Design review of a minibinder against a Lactobacillales glycosyltransferase

The binder covered a largely helical surface of a Lactobacillales glycosyltransferase, where hydrophobic side chains lay among acidic residues and tyrosines. All structures here were computed models, and the binding outcomes were predicted from them rather than measured.

Target sequence: DKTYKMDLHKKIKKVAYIGPDESYKGFFEFLKLKEIFDESEFFEFHTYGYQPKRVISGVSQHGKYNLNNIEDVYENIDILIVPSLWKETYGLVTIEALSYHKYVFVSENVGSKDLFNDYFIFKDVVELKRKMN

Starting binder, 67 residues: MTMLEEIFKMLKLLRGYGDDFPEFVRIFQRIFKVYMNYGEDSKEYKNALKELKKLKKELKKEIKKLN

Predicted starting complex, target first:
């Protein structure tokens, strides 16, 4: 089994973004997703990969990581969102998350999207919210 | 050595050098697709493991030339 199997007894799912706080990687789309879920009892929103500049309500910002603690990053997440707005040649984070047996949803712009059936590919965060329910 | 161990070794190299060697990333993604879609007893899986080990060795050589 090469995918994460959801623990039916786990009440809170940790949803994560890994990358810079930049528009082209879909950082703000991730924040929109959090807003659409607004006060969900089932999802926590987490970010990794950039230096936090301000508090963002409802989002746990963990800062930068390196190769020595990358395993800890994946150990603490359940679902990775790769919400890139621009065409990306390299989707290494998707391969990495899958290798740690995590659920991954990718935008239609991610170069590694052909690793996924259509259920895990989204065009916008409204569609993604529907798929996550 | 398992496919997953080789995948993690390759990920480590590509995180440092992937932008310098986009063709290696593309080949790795294709190999990973085989890993995801075929069982370990298949010809496809066994060939992909051989290819991954070769790709890793080739990437290490290219990194040395760069440095």
């Amino acid at each position: 089994d090469k995918t994460y199997k959801m623990d039916l007894h786990k009440k809170i799912k940790k949803v994560a973004y890994i990358g810079p706080d930049e528009s082209y990687k879909g950082f703000f789309e991730f924040l929109k997703l959090k807003e659409i879920f607004d006060e969900s009892e089932f999802f926590e929103f987490h970010t990794y990969g950039y230096q936090p500049k301000r508090v963002i309500s409802g989002v746990s910002q963990h800062g930068k990581y390196n190769l020595n603690n990358i395993e800890d990053v994946y150990e603490n997440i359940d679902i990775l969102i790769v919400p890139s707005l621009w065409k990306e040649t390299y989707g290494l984070v998707t391969i990495e998350a899958l290798s740690y047996h995590k659920y991954v949803f990718v935008s239609e712009n991610v170069g590694s999207k052909d690793l996924f059936n259509d259920y895990f590919i989204f065009k916008d965060v409204v569609e993604l919210k529907r798929k996550m329910n | 050595m398992t496919m997953l161990e080789e995948i993690f070794k390759m990920l480590k190299l590509l995180r440092g050098y992937g932008d310098d060697f986009p063709e290696f990333v593309r080949i790795f993604q294709r190999i990973f697709k085989v890993y995801m879609n075929y069982g370990e007893d298949s010809k496809e899986y066994k060939n992909a493991l051989k290819e991954l080990k070769k790709l890793k060795k080739e990437l290490k050589k290219e990194i040395k030339k760069l440095n």

Helix 1 of the starting binder lay against target L67, L92, I95, E96, S99 and Y100. Helix 2 covered target Y90, L92, I95, L98 and L115, and its end reached target K2. Every mutation below was made in the binder, on the best design so far, called the current lead.

Mutant 1. R15Q changed a helix 1 arginine that touched target L67 and formed a salt bridge with E96, while K33L changed a helix 2 lysine resting on target L115. The prediction was that this mutant might well bind less tightly than the starting design. It had no reliable modelled pose, possibly because neutral glutamine could not replace the salt bridge.

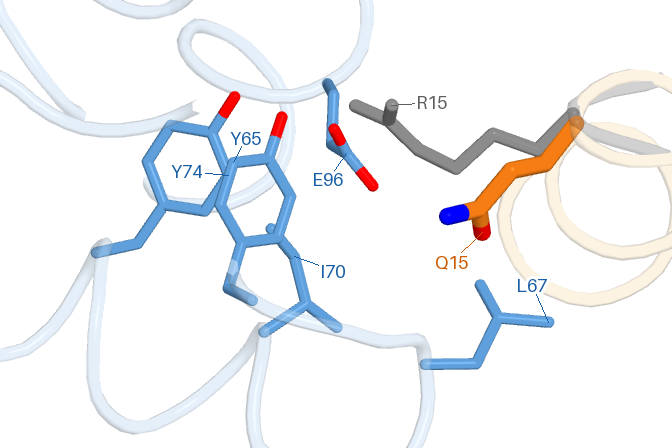
R15Q laid onto the earlier pose near target Y65, L67 and E96, with the old side chain gray, the new one orange and target residues blue. Only one of the repeated predictions is pictured each time, with dashes for its possible hydrogen bonds; the description keeps to bonds found in a majority of the models.

Mutant 2. L4R replaced a helix 1 leucine against target S99, and F28W enlarged a helix 2 ring against target L92 and I95. Under these mutations, predicted affinity went down. The binder's placement was uncertain; tryptophan may have crowded the hydrophobic patch, though the added charge could also have been responsible.

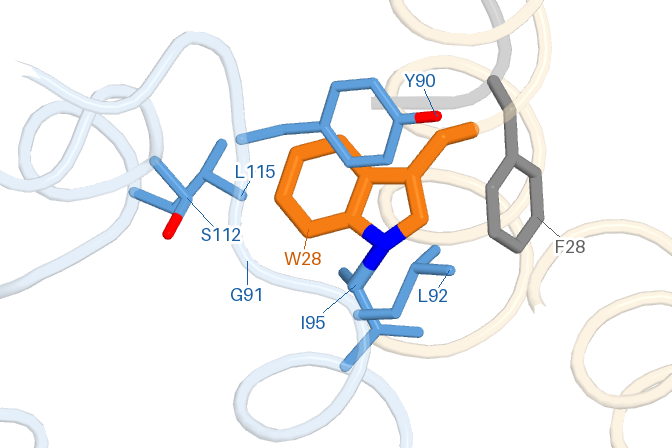
F28W with target Y90, L92, I95 and L115.

Mutant 3. F8H altered a helix 1 contact with target S99 and Y100, and Q29Y a helix 2 contact with target I95. The pair was expected to leave the binder far better able to bind, and it became the current lead. H8 kept target Y100 and hydrogen-bonded to the side chain and backbone of S99. Y29 spread across target Y90, I95, S112, D114 and L115, hydrogen-bonding to D114. Binder K12 and K33 gained salt bridges to target E71 and D114, respectively; binder R26 reached target Y90, while binder L11 lost target I95. Both new rings plausibly helped by combining packing with hydrogen bonding, but their shares could not be separated.

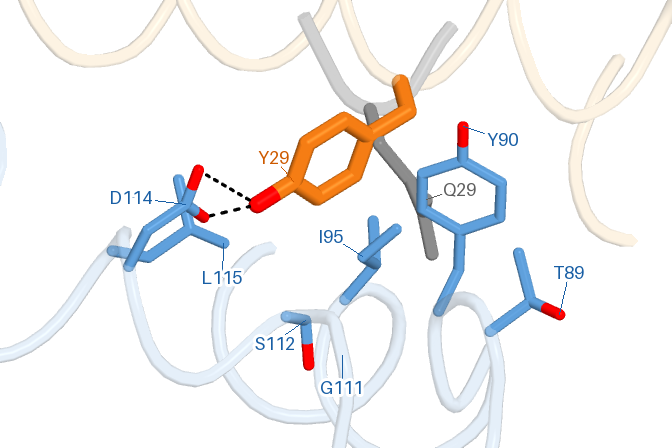
Q29Y with target Y90, I95, S112, D114 and L115.

Mutant 4. H8Y replaced the histidine bonded to target S99, and F28W the phenylalanine on target I95. As modelled, this mutant might well bind far less tightly than the current lead. No dependable pose emerged. Tyrosine may have been too long to preserve the histidine's bonds, although F28W had now featured in two losses.

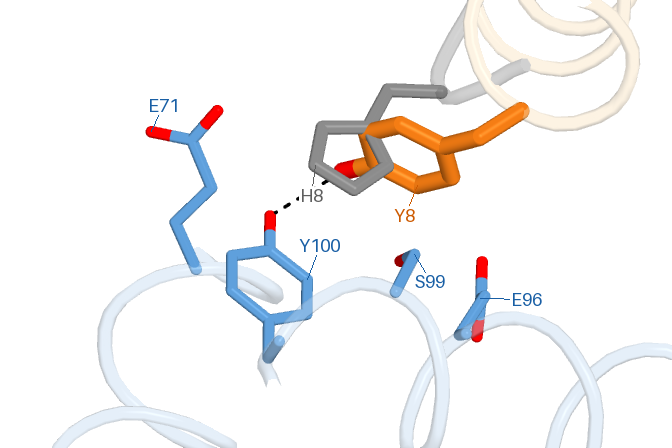
H8Y with target E96, S99 and Y100.

Mutant 5. R15F removed the arginine engaging target Y65, L67 and E96, while Y35L changed the helix 2 residue touching target K2. Computed affinity fell steeply, and the binder could not be placed with confidence. A likely cause was that phenylalanine could supply neither the hydrogen bond to target Y65 nor the charge opposite E96.

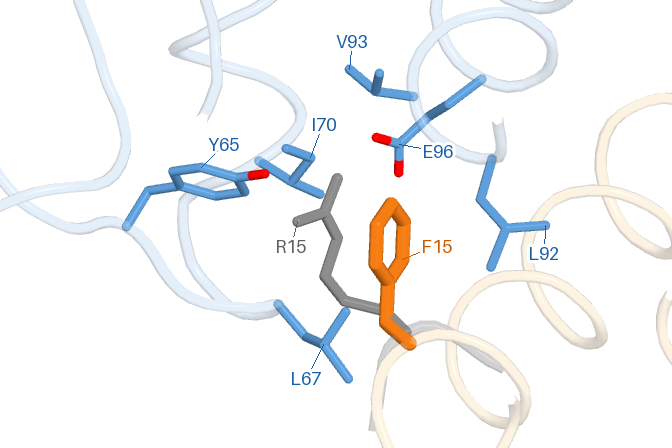
R15F with target Y65, L67, L92 and E96.

Mutant 6. G16K in helix 1 and L49F in helix 3 changed residues with no consistent target contact. They were predicted to leave the binder better able to bind, and both were carried forward. K16 only grazed target L67 and F49 stayed off the interface, so contacts did not explain the gain. Replacing flexible glycine may have steadied the helix.

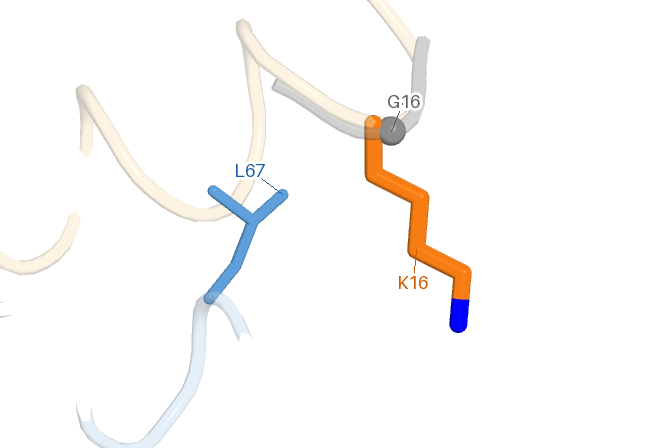
G16K with target L67.

Mutant 7. L11K replaced a helix 1 leucine now lying on target I95 and E96, and R15I removed the arginine touching target Y65, L67, L92 and E96. The modelling suggested much weaker binding than for the current lead, with no trustworthy pose. A charge beside the hydrophobic patch and the loss of arginine's polar bonds could each have been costly.

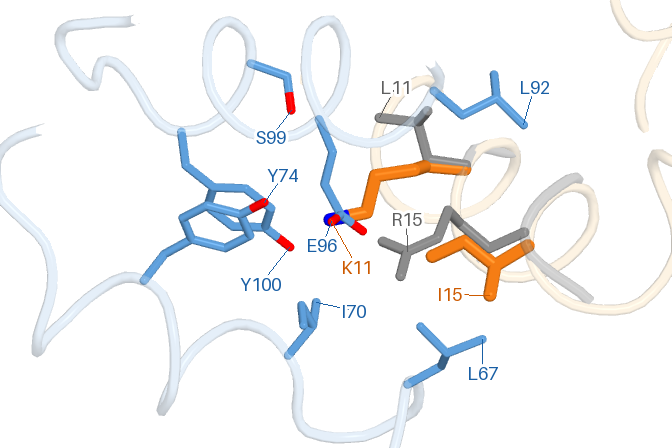
R15I and L11K laid onto the earlier pose near target L67, L92, E96 and S99.

Mutant 8. I7S changed a helix 1 residue that just brushed target S99, and Y29L removed the tyrosine spanning target Y90, I95, S112 and L115 and bonded to D114. Under this pair, predicted affinity dropped sharply. The new contacts were uncertain, but leucine lacked tyrosine's reach and hydroxyl, which probably mattered.

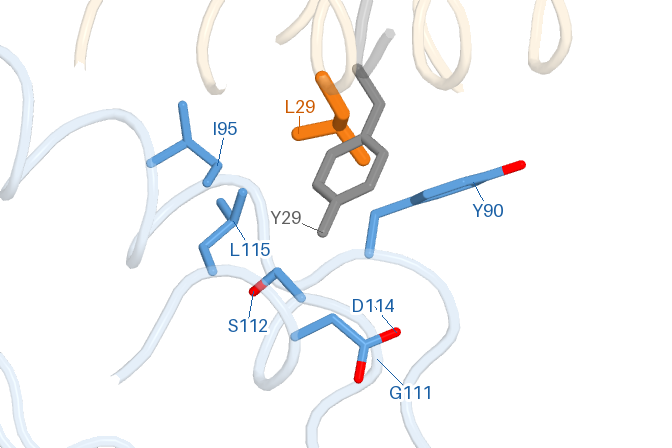
Y29L with target Y90, I95, D114 and L115.

Mutant 9. L4F enlarged the residue on target S99, and K33R replaced the lysine that paired with target D114 and touched L115. This mutant was expected to be much less able to bind. F4 and R33 kept the packing, but the salt bridge disappeared and binder H8 lost its bond to the target S99 backbone. Added packing by binder H8 and R15 apparently did not compensate, nor did keeping a positive charge at position 33.

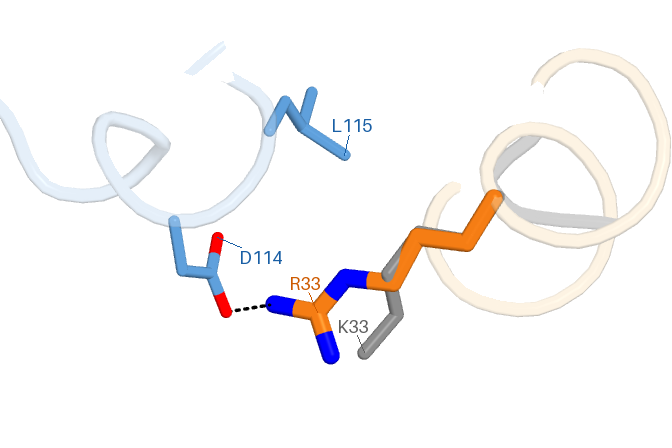
K33R with target D114 and L115.

Mutant 10. L11Y replaced the leucine on target I95 and E96, and R26V a helix 2 arginine on target Y90. By prediction, the mutant might well bind far less tightly than the current lead. Its pose was unresolved. Tyrosine may have been too bulky for position 11, and valine may have weakened helix 2.

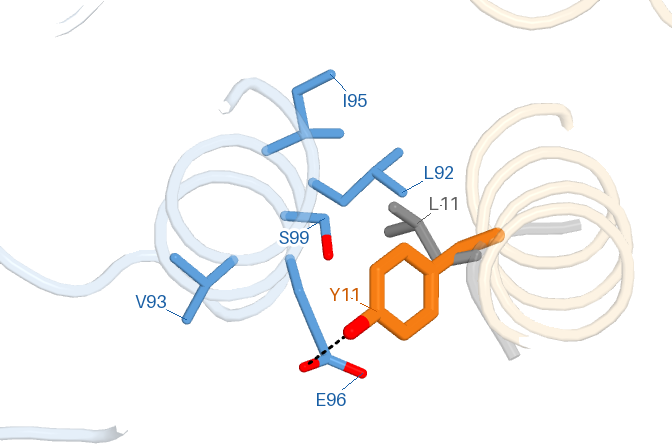
L11Y with target L92, I95, E96 and S99.

Mutant 11. R26E reversed the charge beside target Y90, and Y35P replaced a tyrosine that no longer held any steady target contact. Modelled affinity went down greatly. E26 still touched target Y90 and P35 made no lasting contact, leaving the loss unexplained by contacts. Proline may have disrupted helix 2, or glutamate may have been repelled by the acidic surface.

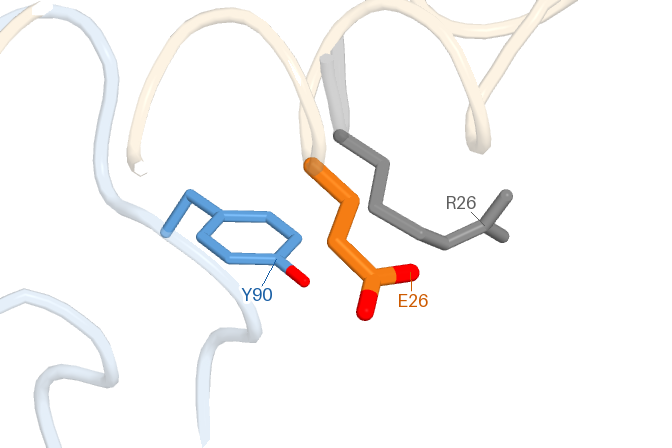
R26E with target Y90.

Mutant 12. R15S shortened the arginine bonded to target Y65 and E96, and Y29N the broadly packed tyrosine bonded to target D114. Together they were predicted to leave the binder far less able to bind. No convincing pose was found. Both replacements were polar, but probably too short to reach the same partners.

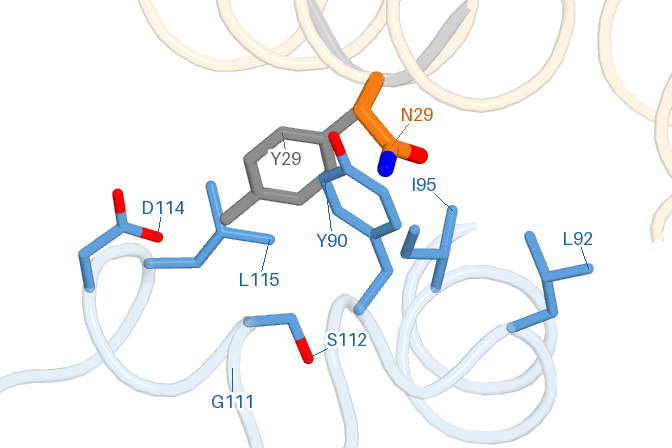
Y29N laid onto the earlier pose near target Y90, I95, D114 and L115.

Mutant 13. L4E replaced the leucine on target S99, and G39P a loop glycine with no regular target contact. The computed result was that this mutant might well bind more tightly, and it became the current lead. E4 lay against target H101 and hydrogen-bonded to it, while P39 remained off the interface. Binder H8 and R15 added packing on target S99 and E96, respectively, and binder R26 largely withdrew from target Y90. The gain could have come from the new polar contact, a stiffer loop, or both.

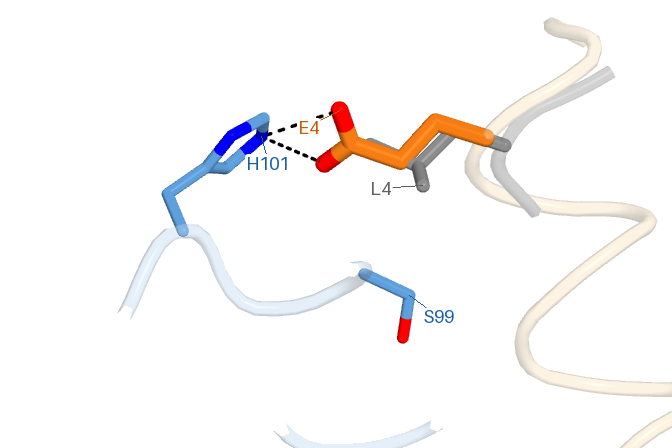
L4E with target S99 and H101.

Mutant 14. L11V shortened the leucine on target I95 and E96, and R26Y replaced the arginine now only skimming target Y90. Under these mutations, expected affinity fell a long way. V11 kept target E96 but lost I95, while Y26 settled on target Y90 and binder L14 on target L92. Those additions may have been worth less than leucine's reach into the patch.

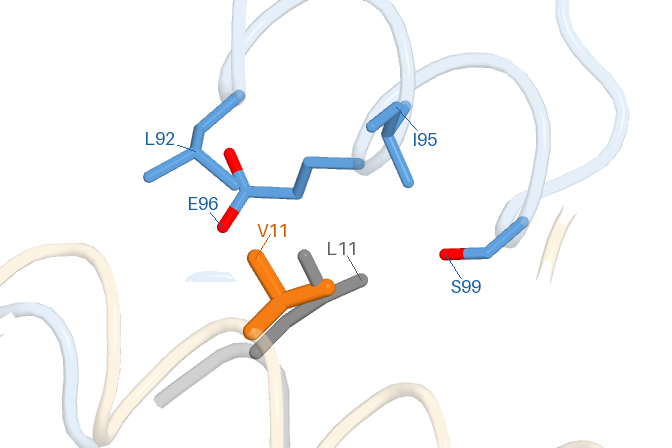
L11V with target L92, I95 and E96.

Mutant 15. K12F replaced the helix 1 lysine paired with target E71, and F32T a helix 2 ring covering target I95, L98 and L115. The mutant was computed to be much less able to bind. F12 touched target L67 and N68 instead, and T32 retained only target I95. Binder L11 and F28 picked up target L92, which seemingly could not offset the lost salt bridge and hydrophobic cover.

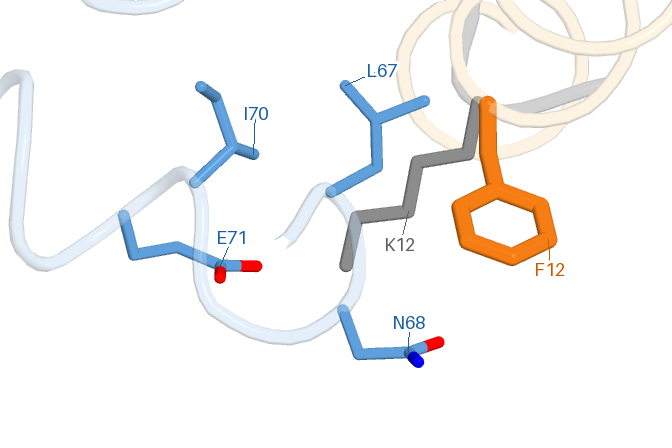
K12F with target L67, N68 and E71.

Mutant 16. K16N changed the lysine in glancing contact with target L67, and F32L the ring on target I95, L98 and L115. Predicted binding was far weaker than for the current lead, and the pose was unreliable. As with threonine, leucine may have been too small at position 32, although asparagine could also have destabilized helix 1.

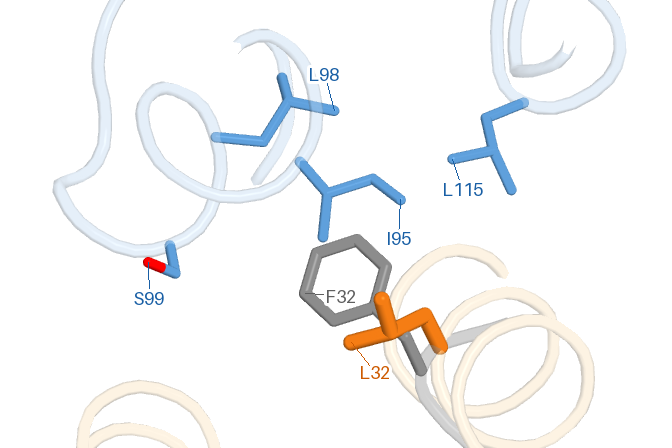
F32L with target I95, L98 and L115.

The best design overall was mutant 13, carrying L4E, F8H, G16K, Q29Y, G39P and L49F. It was predicted to bind far better than the start, with a confidently modelled interface.

Final sequence: MTMEEEIHKMLKLLRKYGDDFPEFVRIFYRIFKVYMNYPEDSKEYKNAFKELKKLKKELKKEIKKLN

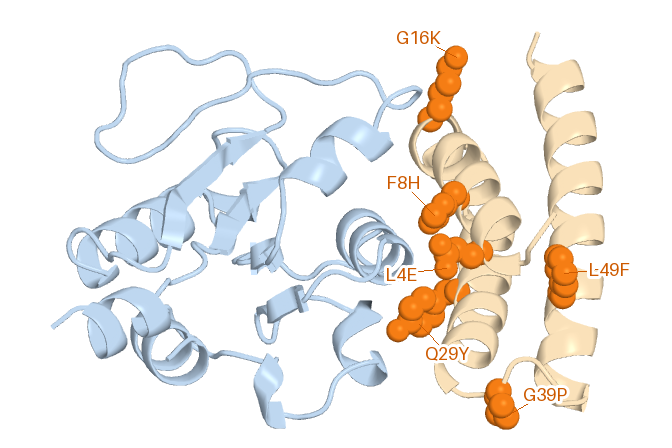
The final complex, with the target pale blue, the binder pale orange and side chains that differ from the start as orange spheres.

The predictions favored hydrophobic cover around target I95, bordered by specific polar bonds. On binder helix 2, that meant phenylalanines at 28 and 32, a tyrosine at 29 that both packed and bonded to target D114, and a lysine at 33 paired with the same aspartate. On helix 1, it meant leucine at 11, histidine at 8 for target S99, lysine at 12 for target E71, and arginine at 15 for target Y65 and E96. Glutamate at 4, facing target H101, accompanied a gain, as did binder K16, P39 and F49, which had little or no target contact.

The predictions argued against replacing binder R15, shrinking positions 29 or 32, enlarging 8 or 28, changing the size or charge of 11, trading salt bridges for packing, and putting proline in helix 2. Because every mutant carried two mutations, each of these single-position preferences remained an inference.